The target was the thiosulfate sulfurtransferase GlpE from Coxiella burnetii.

Target sequence: MMYKQISHLEAWELVKKRDIVIADVRDQDSYEEEHIANALHLSMAKLQEYSEKADKEKPVLVYCYHGISSQSVAQHLVEQGFKEVYSLIGGFETWKAHHPTSDANKN

Starting nanobody, numbered sequentially along the chain: EVQLVESGGGVVQPGGSLRLSCAASGFTFSKFFMEWVRQAPGKGPEWVSSINANGNFKLYADSVKGRFTISRDNSKNTLYLQMNSLRPEDTALYYCARGFPGEDTSSGGDDDYSSQGTLVTVSS

In silico complex, binder last:
Amino acid sequence: MMYKQISHLEAWELVKKRDIVIADVRDQDSYEEEHIANALHLSMAKLQEYSEKADKEKPVLVYCYHGISSQSVAQHLVEQGFKEVYSLIGGFETWKAHHPTSDANKN
Amino acid sequence: EVQLVESGGGVVQPGGSLRLSCAASGFTFSKFFMEWVRQAPGKGPEWVSSINANGNFKLYADSVKGRFTISRDNSKNTLYLQMNSLRPEDTALYYCARGFPGEDTSSGGDDDYSSQGTLVTVSS
């Protein structure tokens, strides 16, 4: 079972059309400053609890800053039995250039 | 300033072995996951392996599982990649990157830190 790397265009369609979990694995300050709308912050400490309790049939889109570290998290989730896992190519830096985001403050 | 310096690359025949090293400075090495990434000519970067802060949790891409071993020595601020049973498709520039912090804190996880890398060429 393997995760898939998807482009920001594919990810945009996915989040619009599917009920998915969007997991931001960047640091907490970066998440709070600006993140993909409806993303949850999934630190390595939180990852174990998430993998034990989550519905593993529900799709998960994992992203980091540039799309490299999110692949290690995606691989881990697949090994824990998650059925449909994606890693965002280009990460948040690419996403924010093209798509809506959320933050704690308007700037 | 975060600095990562890779070494140990070279030219080997298929089936051969190499051991890569990554010397780290400018941050508290023992508090971060560390990663190996490779980039073959004309391709995007490919994640290879990750290791947690204390070294007891390791992940591998399916393409290298069973052949590559990641390790670290926190007393030397050094990350390693032992590559066995090398194949032509392992030919790439290999570089290390700082990954996630080992704590659930606001410390930056800059998974894109890299330097020049070390070239591995597998050819007959």

All structures and binding effects described here were inferred by computation, and none was measured.

## Variant 1: position 106

Swapping S to D at position 106, in the binder's CDR3 loop, was predicted to leave the stability of the complex about the same. Serine had rested against target D29, whereas aspartate only grazed target D27, Q28 and D29, and binder D111 lost its hydrogen bond to the backbone of target S69. An extra negative charge presumably had little to offer this acidic patch. The starting design remained the running best.

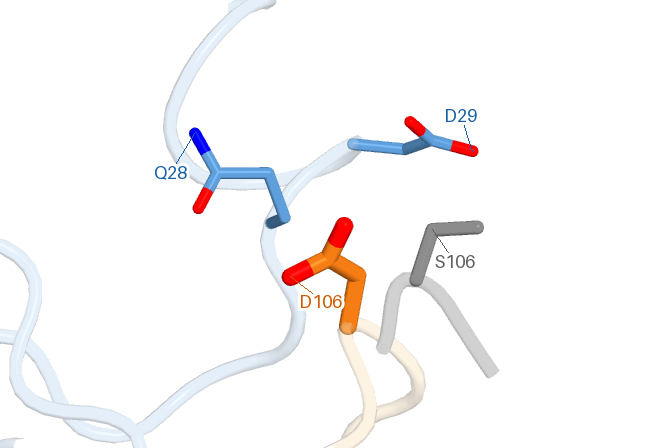
S to D at position 106 near target Q28 and D29, with the old side chain in gray, the new one in orange and target residues in blue. In every panel, a dashed line is a polar contact in that particular model; a bond that most other predictions lack is treated as absent in the text.

## Variant 2: position 112

D to V at position 112, later in CDR3, made no appreciable difference to predicted stability and was not kept. Neither side chain held a steady contact with the target. Elsewhere, binder D62 gained a hydrogen bond to the backbone of target M1 while binder D104 lost one to target S43, so gains and losses may have cancelled.

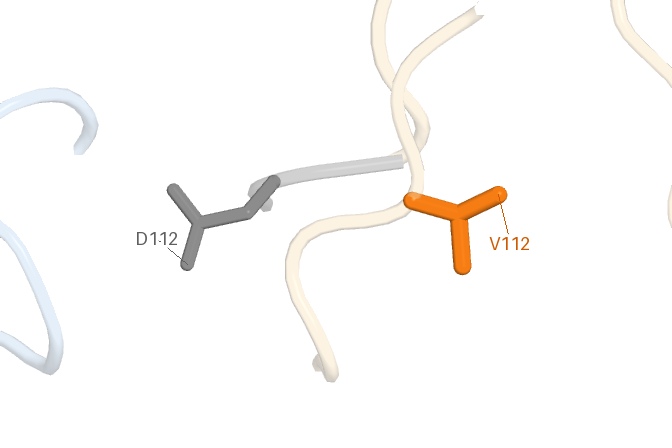
D to V at position 112, with the old binder overlaid on the new pose and no target residue near enough to draw.

## Variant 3: positions 50 and 111

With S to Q at position 50 and D to Q at position 111, the complex was predicted to be about as stable as before. The longer Q50, at the edge of CDR2, hydrogen-bonded to target S72, which serine had only brushed. In CDR3, Q111 lay against target Y65 but gave up the aspartate's hydrogen bonds to target S69. One polar attachment seemed to have been traded for another, and neither swap was retained.

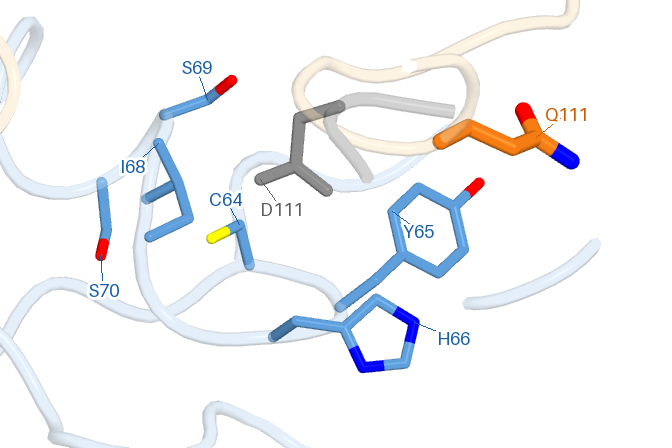
D to Q at position 111, with target residues including Y65, H66, I68 and S69.

## Variant 4: positions 54 and 105

Together, N to K at position 54 and T to D at position 105 were predicted to stabilize the complex slightly. Position 54, in CDR2, had no lasting target contact with either residue. In CDR3, T105 had skimmed target Q28, while D105 took over the hydrogen bond to target S43 from binder D104. Because that bond merely changed hands, the contacts did not clearly explain the gain. Both swaps entered the running best.

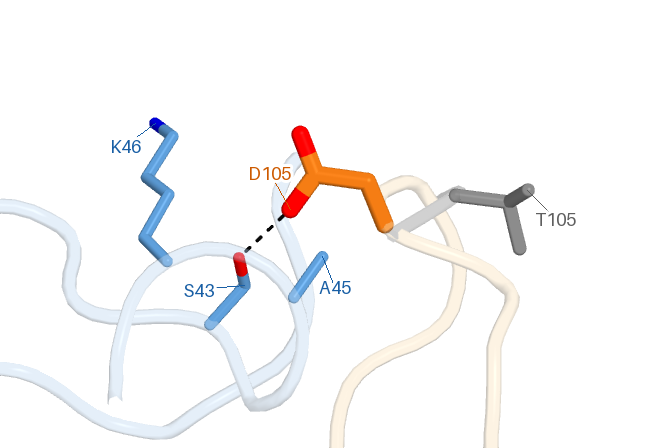
T to D at position 105 beside target S43, A45 and K46.

## Variant 5: positions 33 and 101

Pairing F to S at position 33 with P to Y at position 101 left predicted stability essentially unchanged. F33, in CDR1, had leaned on target M44, and serine lost that contact. In a shifted pose, Y101 of CDR3 covered target M44, S69 and V73 and hydrogen-bonded to target S72. The new aromatic ring may have compensated for the missing one over the hydrophobic methionine. The pair was not carried forward.

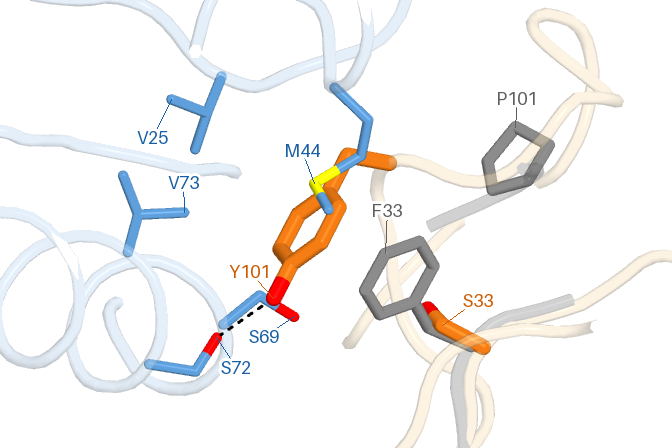
P to Y at position 101 and F to S at position 33 near target M44, S69, S72 and V73, with the old binder overlaid on the new pose.

## Variant 6: positions 109 and 113

Two CDR3 swaps, G to L at position 109 and Y to Q at position 113, were predicted to destabilize the complex severely and were dropped. G109 had sat lightly against target V25, R26, D27 and Y65, and Y113 had packed against target I68. No reliable pose emerged for the variant. Leucine may have crowded or stiffened the loop, or glutamine may have been a poor substitute for the ring on the isoleucine.

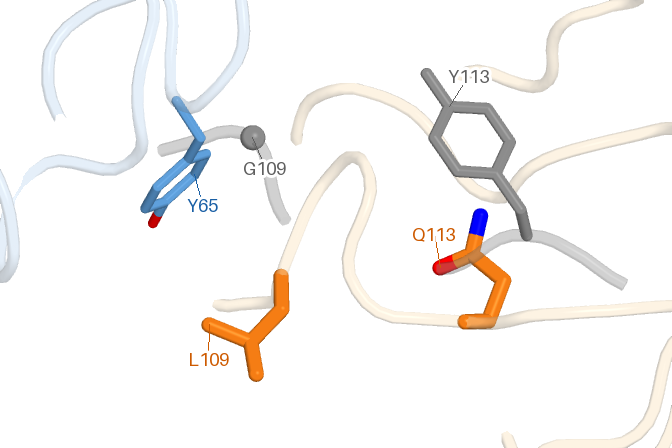
G to L at position 109 and Y to Q at position 113 with target Y65, the old binder overlaid on the new pose.

## Variant 7: positions 32 and 56

The predicted effect of F to Y at position 32 and N to S at position 56 was neutral, so the running best stood. These CDR1 and CDR2 positions did not steadily engage the target before or after. Binder G108 and D110 picked up hydrogen bonds to target Y65 and I68, respectively, without evident benefit.

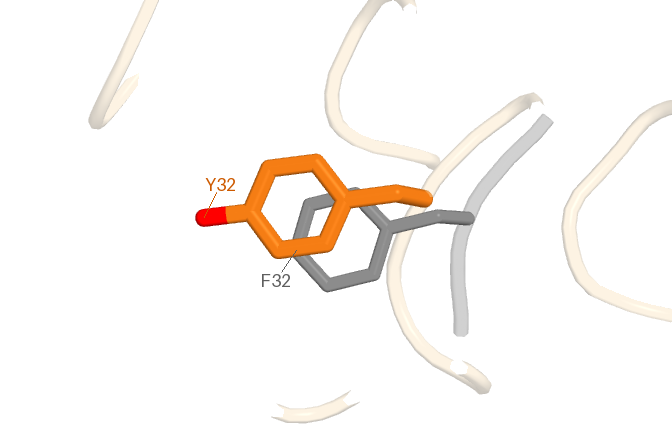
F to Y at position 32, with no target residue close enough to show.

## Variant 8: position 105

Reverting D to T at position 105 was predicted to destabilize the complex, and aspartate stayed. Threonine lost the hydrogen bond to target S43 and found no steady partner, and new contacts from binder D110 to target C64, Y65 and S69 did not compensate. With binder K54 held constant, this variant isolated a preference for aspartate over threonine. It did not establish that the bond was the cause, since threonine's branched side chain might simply have suited the loop less well.

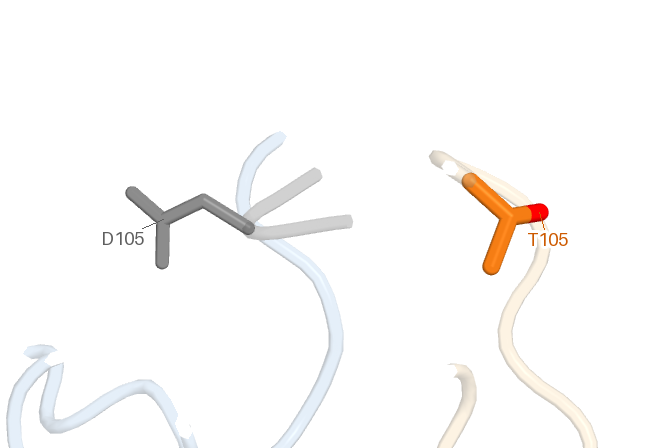
D to T at position 105, with the old binder overlaid on the new pose and no target residue in drawing range.

## Variant 9: positions 105 and 111

Combining D to Y at position 105 with D to H at position 111 was predicted to destabilize the complex greatly. D105 had bonded to target S43, and D111 had lightly touched target Y65, H66 and S69. The variant could not be placed on the target with confidence and was discarded. Two bulky rings in place of small acidic side chains may have disrupted CDR3, but neither could be blamed alone.

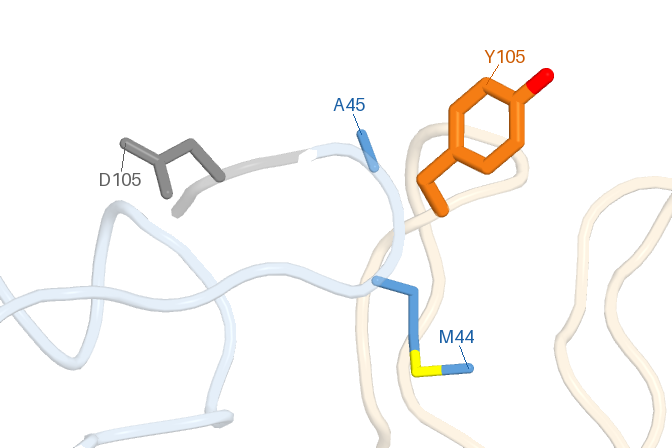
D to Y at position 105 near target M44 and A45, with the old binder overlaid on the new pose.

## Variant 10: positions 33 and 102

F to N at position 33, made alongside G to D at position 102, was predicted to destabilize the complex and was set aside. Where F33 had packed against target M44, N33 and the CDR3 residue D102 made only glancing contact. Binder D105 also lost its bond to target S43. Polar side chains were probably poor company for the nonpolar methionine.

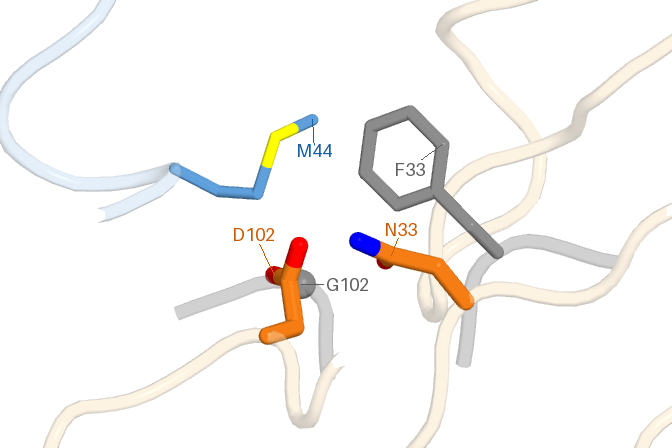
F to N at position 33 and G to D at position 102 around target M44.

## Variant 11: positions 33 and 56

A variant carrying F to S at position 33 and N to D at position 56 was predicted to destabilize the complex. Serine scarcely reached target M44, and position 56 still had no steady partner, making the lost ring the likelier cause. The same serine had been tolerated in variant 5, where binder Y101 covered the methionine. The running best kept F33 and N56.

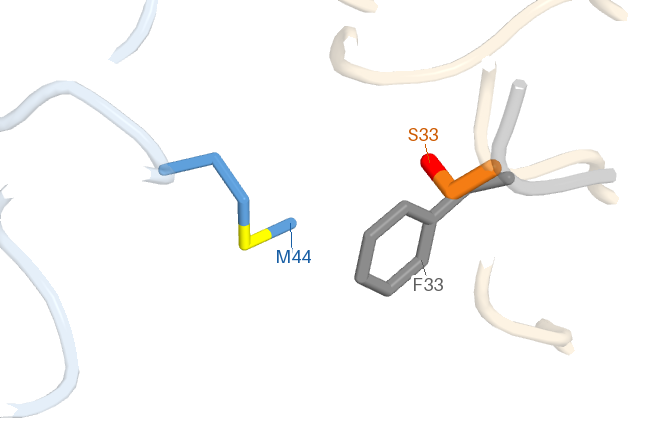
F to S at position 33 next to target M44.

## Variant 12: positions 108 and 113

Swapping G to H at position 108 and Y to L at position 113 destabilized the modelled complex, and neither was kept. Glycine had grazed target V25, R26 and D27, whereas H108 hydrogen-bonded to target D29 through both backbone and side chain. However, L113 lost the tyrosine's contact with target I68, and binder D105 let go of target S43. The new bonds apparently did not make up for the lost contacts or the glycine's flexibility.

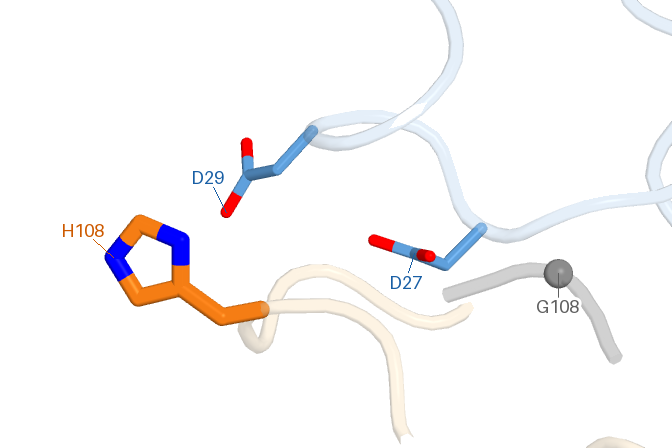
G to H at position 108 near target D27 and D29, with the old binder overlaid on the new pose.

## Variant 13: positions 33 and 113

For F to A at position 33 with Y to I at position 113, the prediction was a strongly destabilized complex, leaving the running best unchanged. The swaps removed the rings that had rested on target M44 and I68, and no dependable pose was found. Losing two hydrophobic supports at once was a plausible cause, though their shares could not be separated.

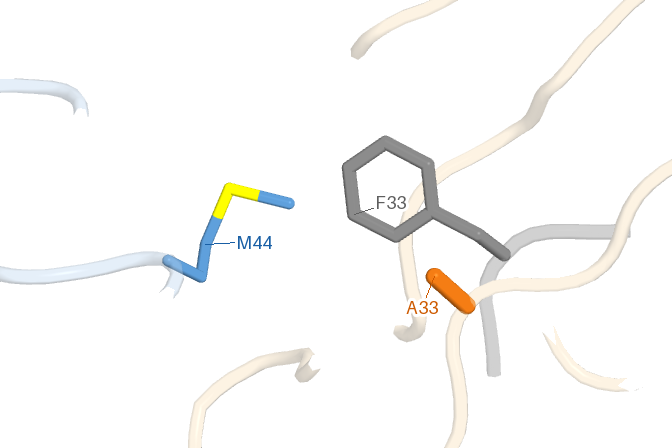
F to A at position 33 beside target M44.

## Variant 14: positions 35 and 59

E to S at position 35 and L to T at position 59 were jointly predicted to stabilize the complex, and both joined the running best. Just after CDR1, E35 had only brushed target I68, S69 and S72, and S35 stayed lightly in touch with the isoleucine. Just after CDR2, L59 had packed against target S72 and H76, while T59 kept the serine contact and added a hydrogen bond to it.

Binder F33 now also met target S72, and binder F57 reached target M44 and L47. Smaller side chains may have let these rings settle closer, and removing a poorly paired charge may also have helped.

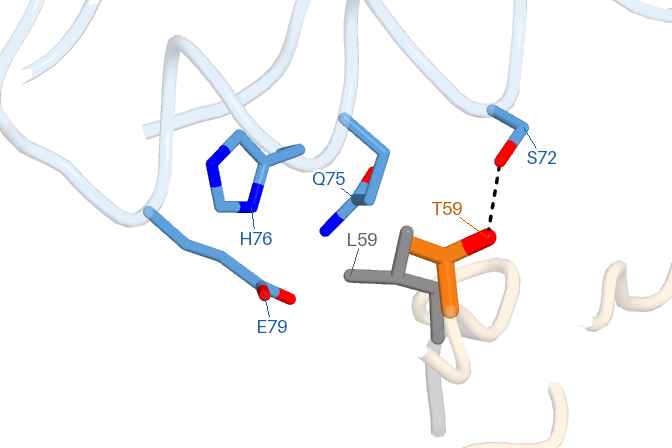
L to T at position 59 facing target S72, Q75, H76 and E79.

## Variant 15: positions 35 and 106

Introducing S to I at position 35 and S to Y at position 106 was predicted to destabilize the complex. The serines had made only faint contact with target I68 and D29, respectively. I35 pressed on target S69, while Y106 lay against target M44 and L47 and hydrogen-bonded to target S72 and V73. The pose shifted, however, separating binder F33 from target M44, binder V37 from target I68 and binder F57 from target L47. The added bulk seemed to displace more useful packing, and both serines were retained.

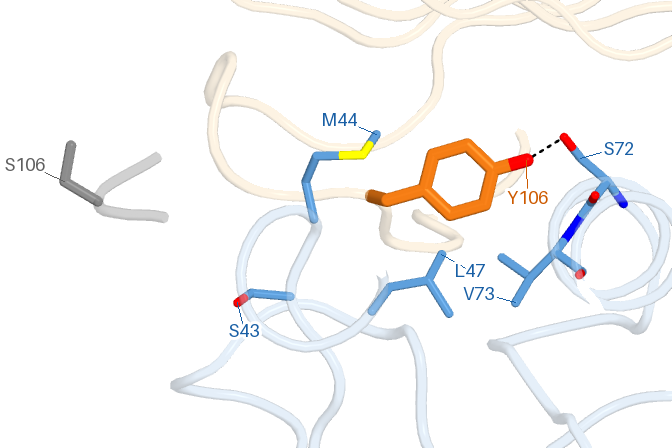
S to Y at position 106 among target M44, L47, S72 and V73, with the old binder overlaid on the new pose.

## Variant 16: position 59

T to A at position 59 was predicted neither to stabilize nor to destabilize the complex appreciably, so threonine stayed. Alanine still touched target S72 but could not form the side-chain hydrogen bond. That bond therefore looked dispensable, suggesting that the gain in variant 14 owed more to a smaller residue here, to the swap at position 35, or to both.

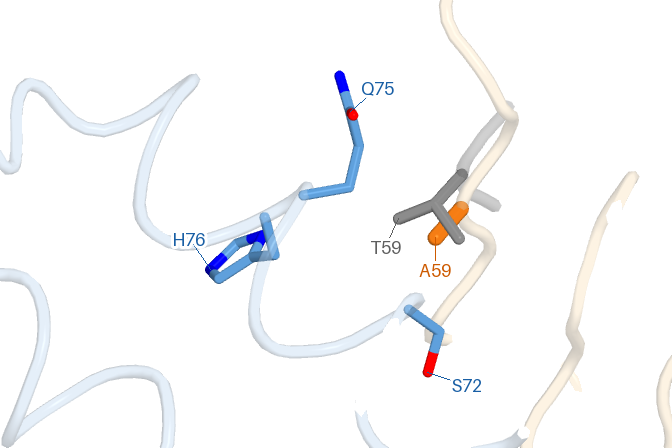
T to A at position 59 opposite target S72, Q75 and H76.

## Variant 17: position 105

On its own, D to S at position 105 was predicted to stabilize the complex slightly, and it was adopted. Serine gave up the hydrogen bond to target S43 and had no steady contact, so the contacts did not explain the gain. Threonine had lost the same bond and fared worse, which hinted that a small side chain without branching next to the backbone mattered more than the bond.

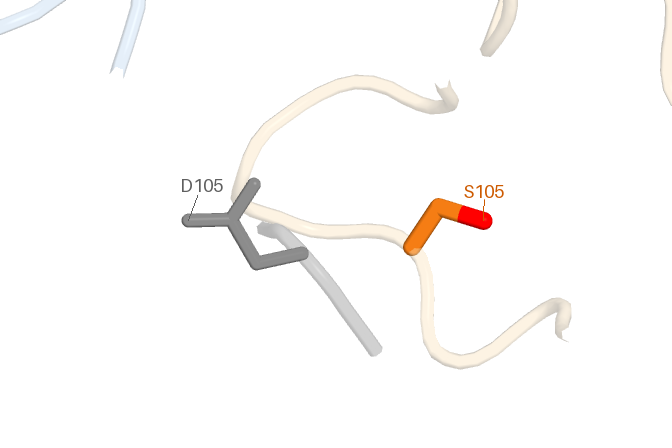
D to S at position 105, with the old binder overlaid on the new pose and no target residue near enough to show.

## The resulting design

Variant 17 was the best overall: EVQLVESGGGVVQPGGSLRLSCAASGFTFSKFFMSWVRQAPGKGPEWVSSINAKGNFKTYADSVKGRFTISRDNSKNTLYLQMNSLRPEDTALYYCARGFPGEDSSSGGDDDYSSQGTLVTVSS

It carried E to S at position 35, N to K at position 54, L to T at position 59 and T to S at position 105. Together these were predicted to stabilize the complex greatly relative to the start, with moderate confidence in the modelled interface. The contribution of binder K54 was never tested directly.

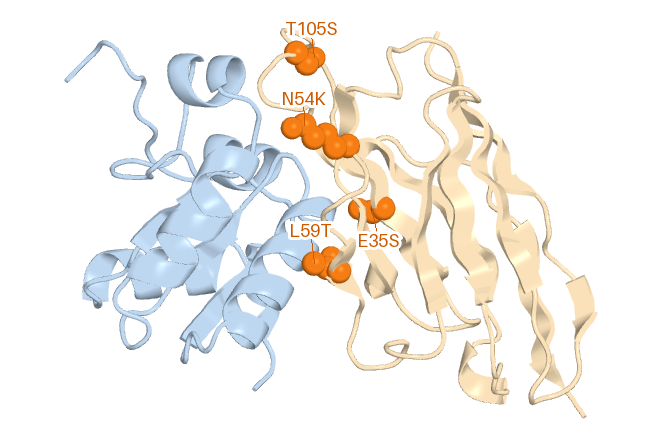
The whole final complex, with the target in pale blue, the binder in pale orange and side chains that differ from the start as orange spheres.

## What the predictions favored

The predictions favored aromatic cover for target M44, supplied by binder F33, F57 and F100. Along the target's helical stretch from I68 to E79, binder V37 met I68, binder W47 lay across Q71, S72 and Q75, and binder K65 formed a salt bridge with E79. In the final model, binder E103 supplied the hydrogen bond to target S43. Of these binder residues only F33 was varied, so the case for the others rested on contacts alone.

Around that core, the predictions favored small, uncharged binder side chains: serine at 35, threonine or alanine at 59, and serine at 105. They disfavored removing F33 without another ring to cover target M44. Replacing binder Y113 or adding bulky residues at 35, 105, 106, 108 or 109 also went with predicted destabilization, although always in paired swaps. Extra hydrogen bonds were an unreliable guide, especially when they came at the cost of existing hydrophobic packing.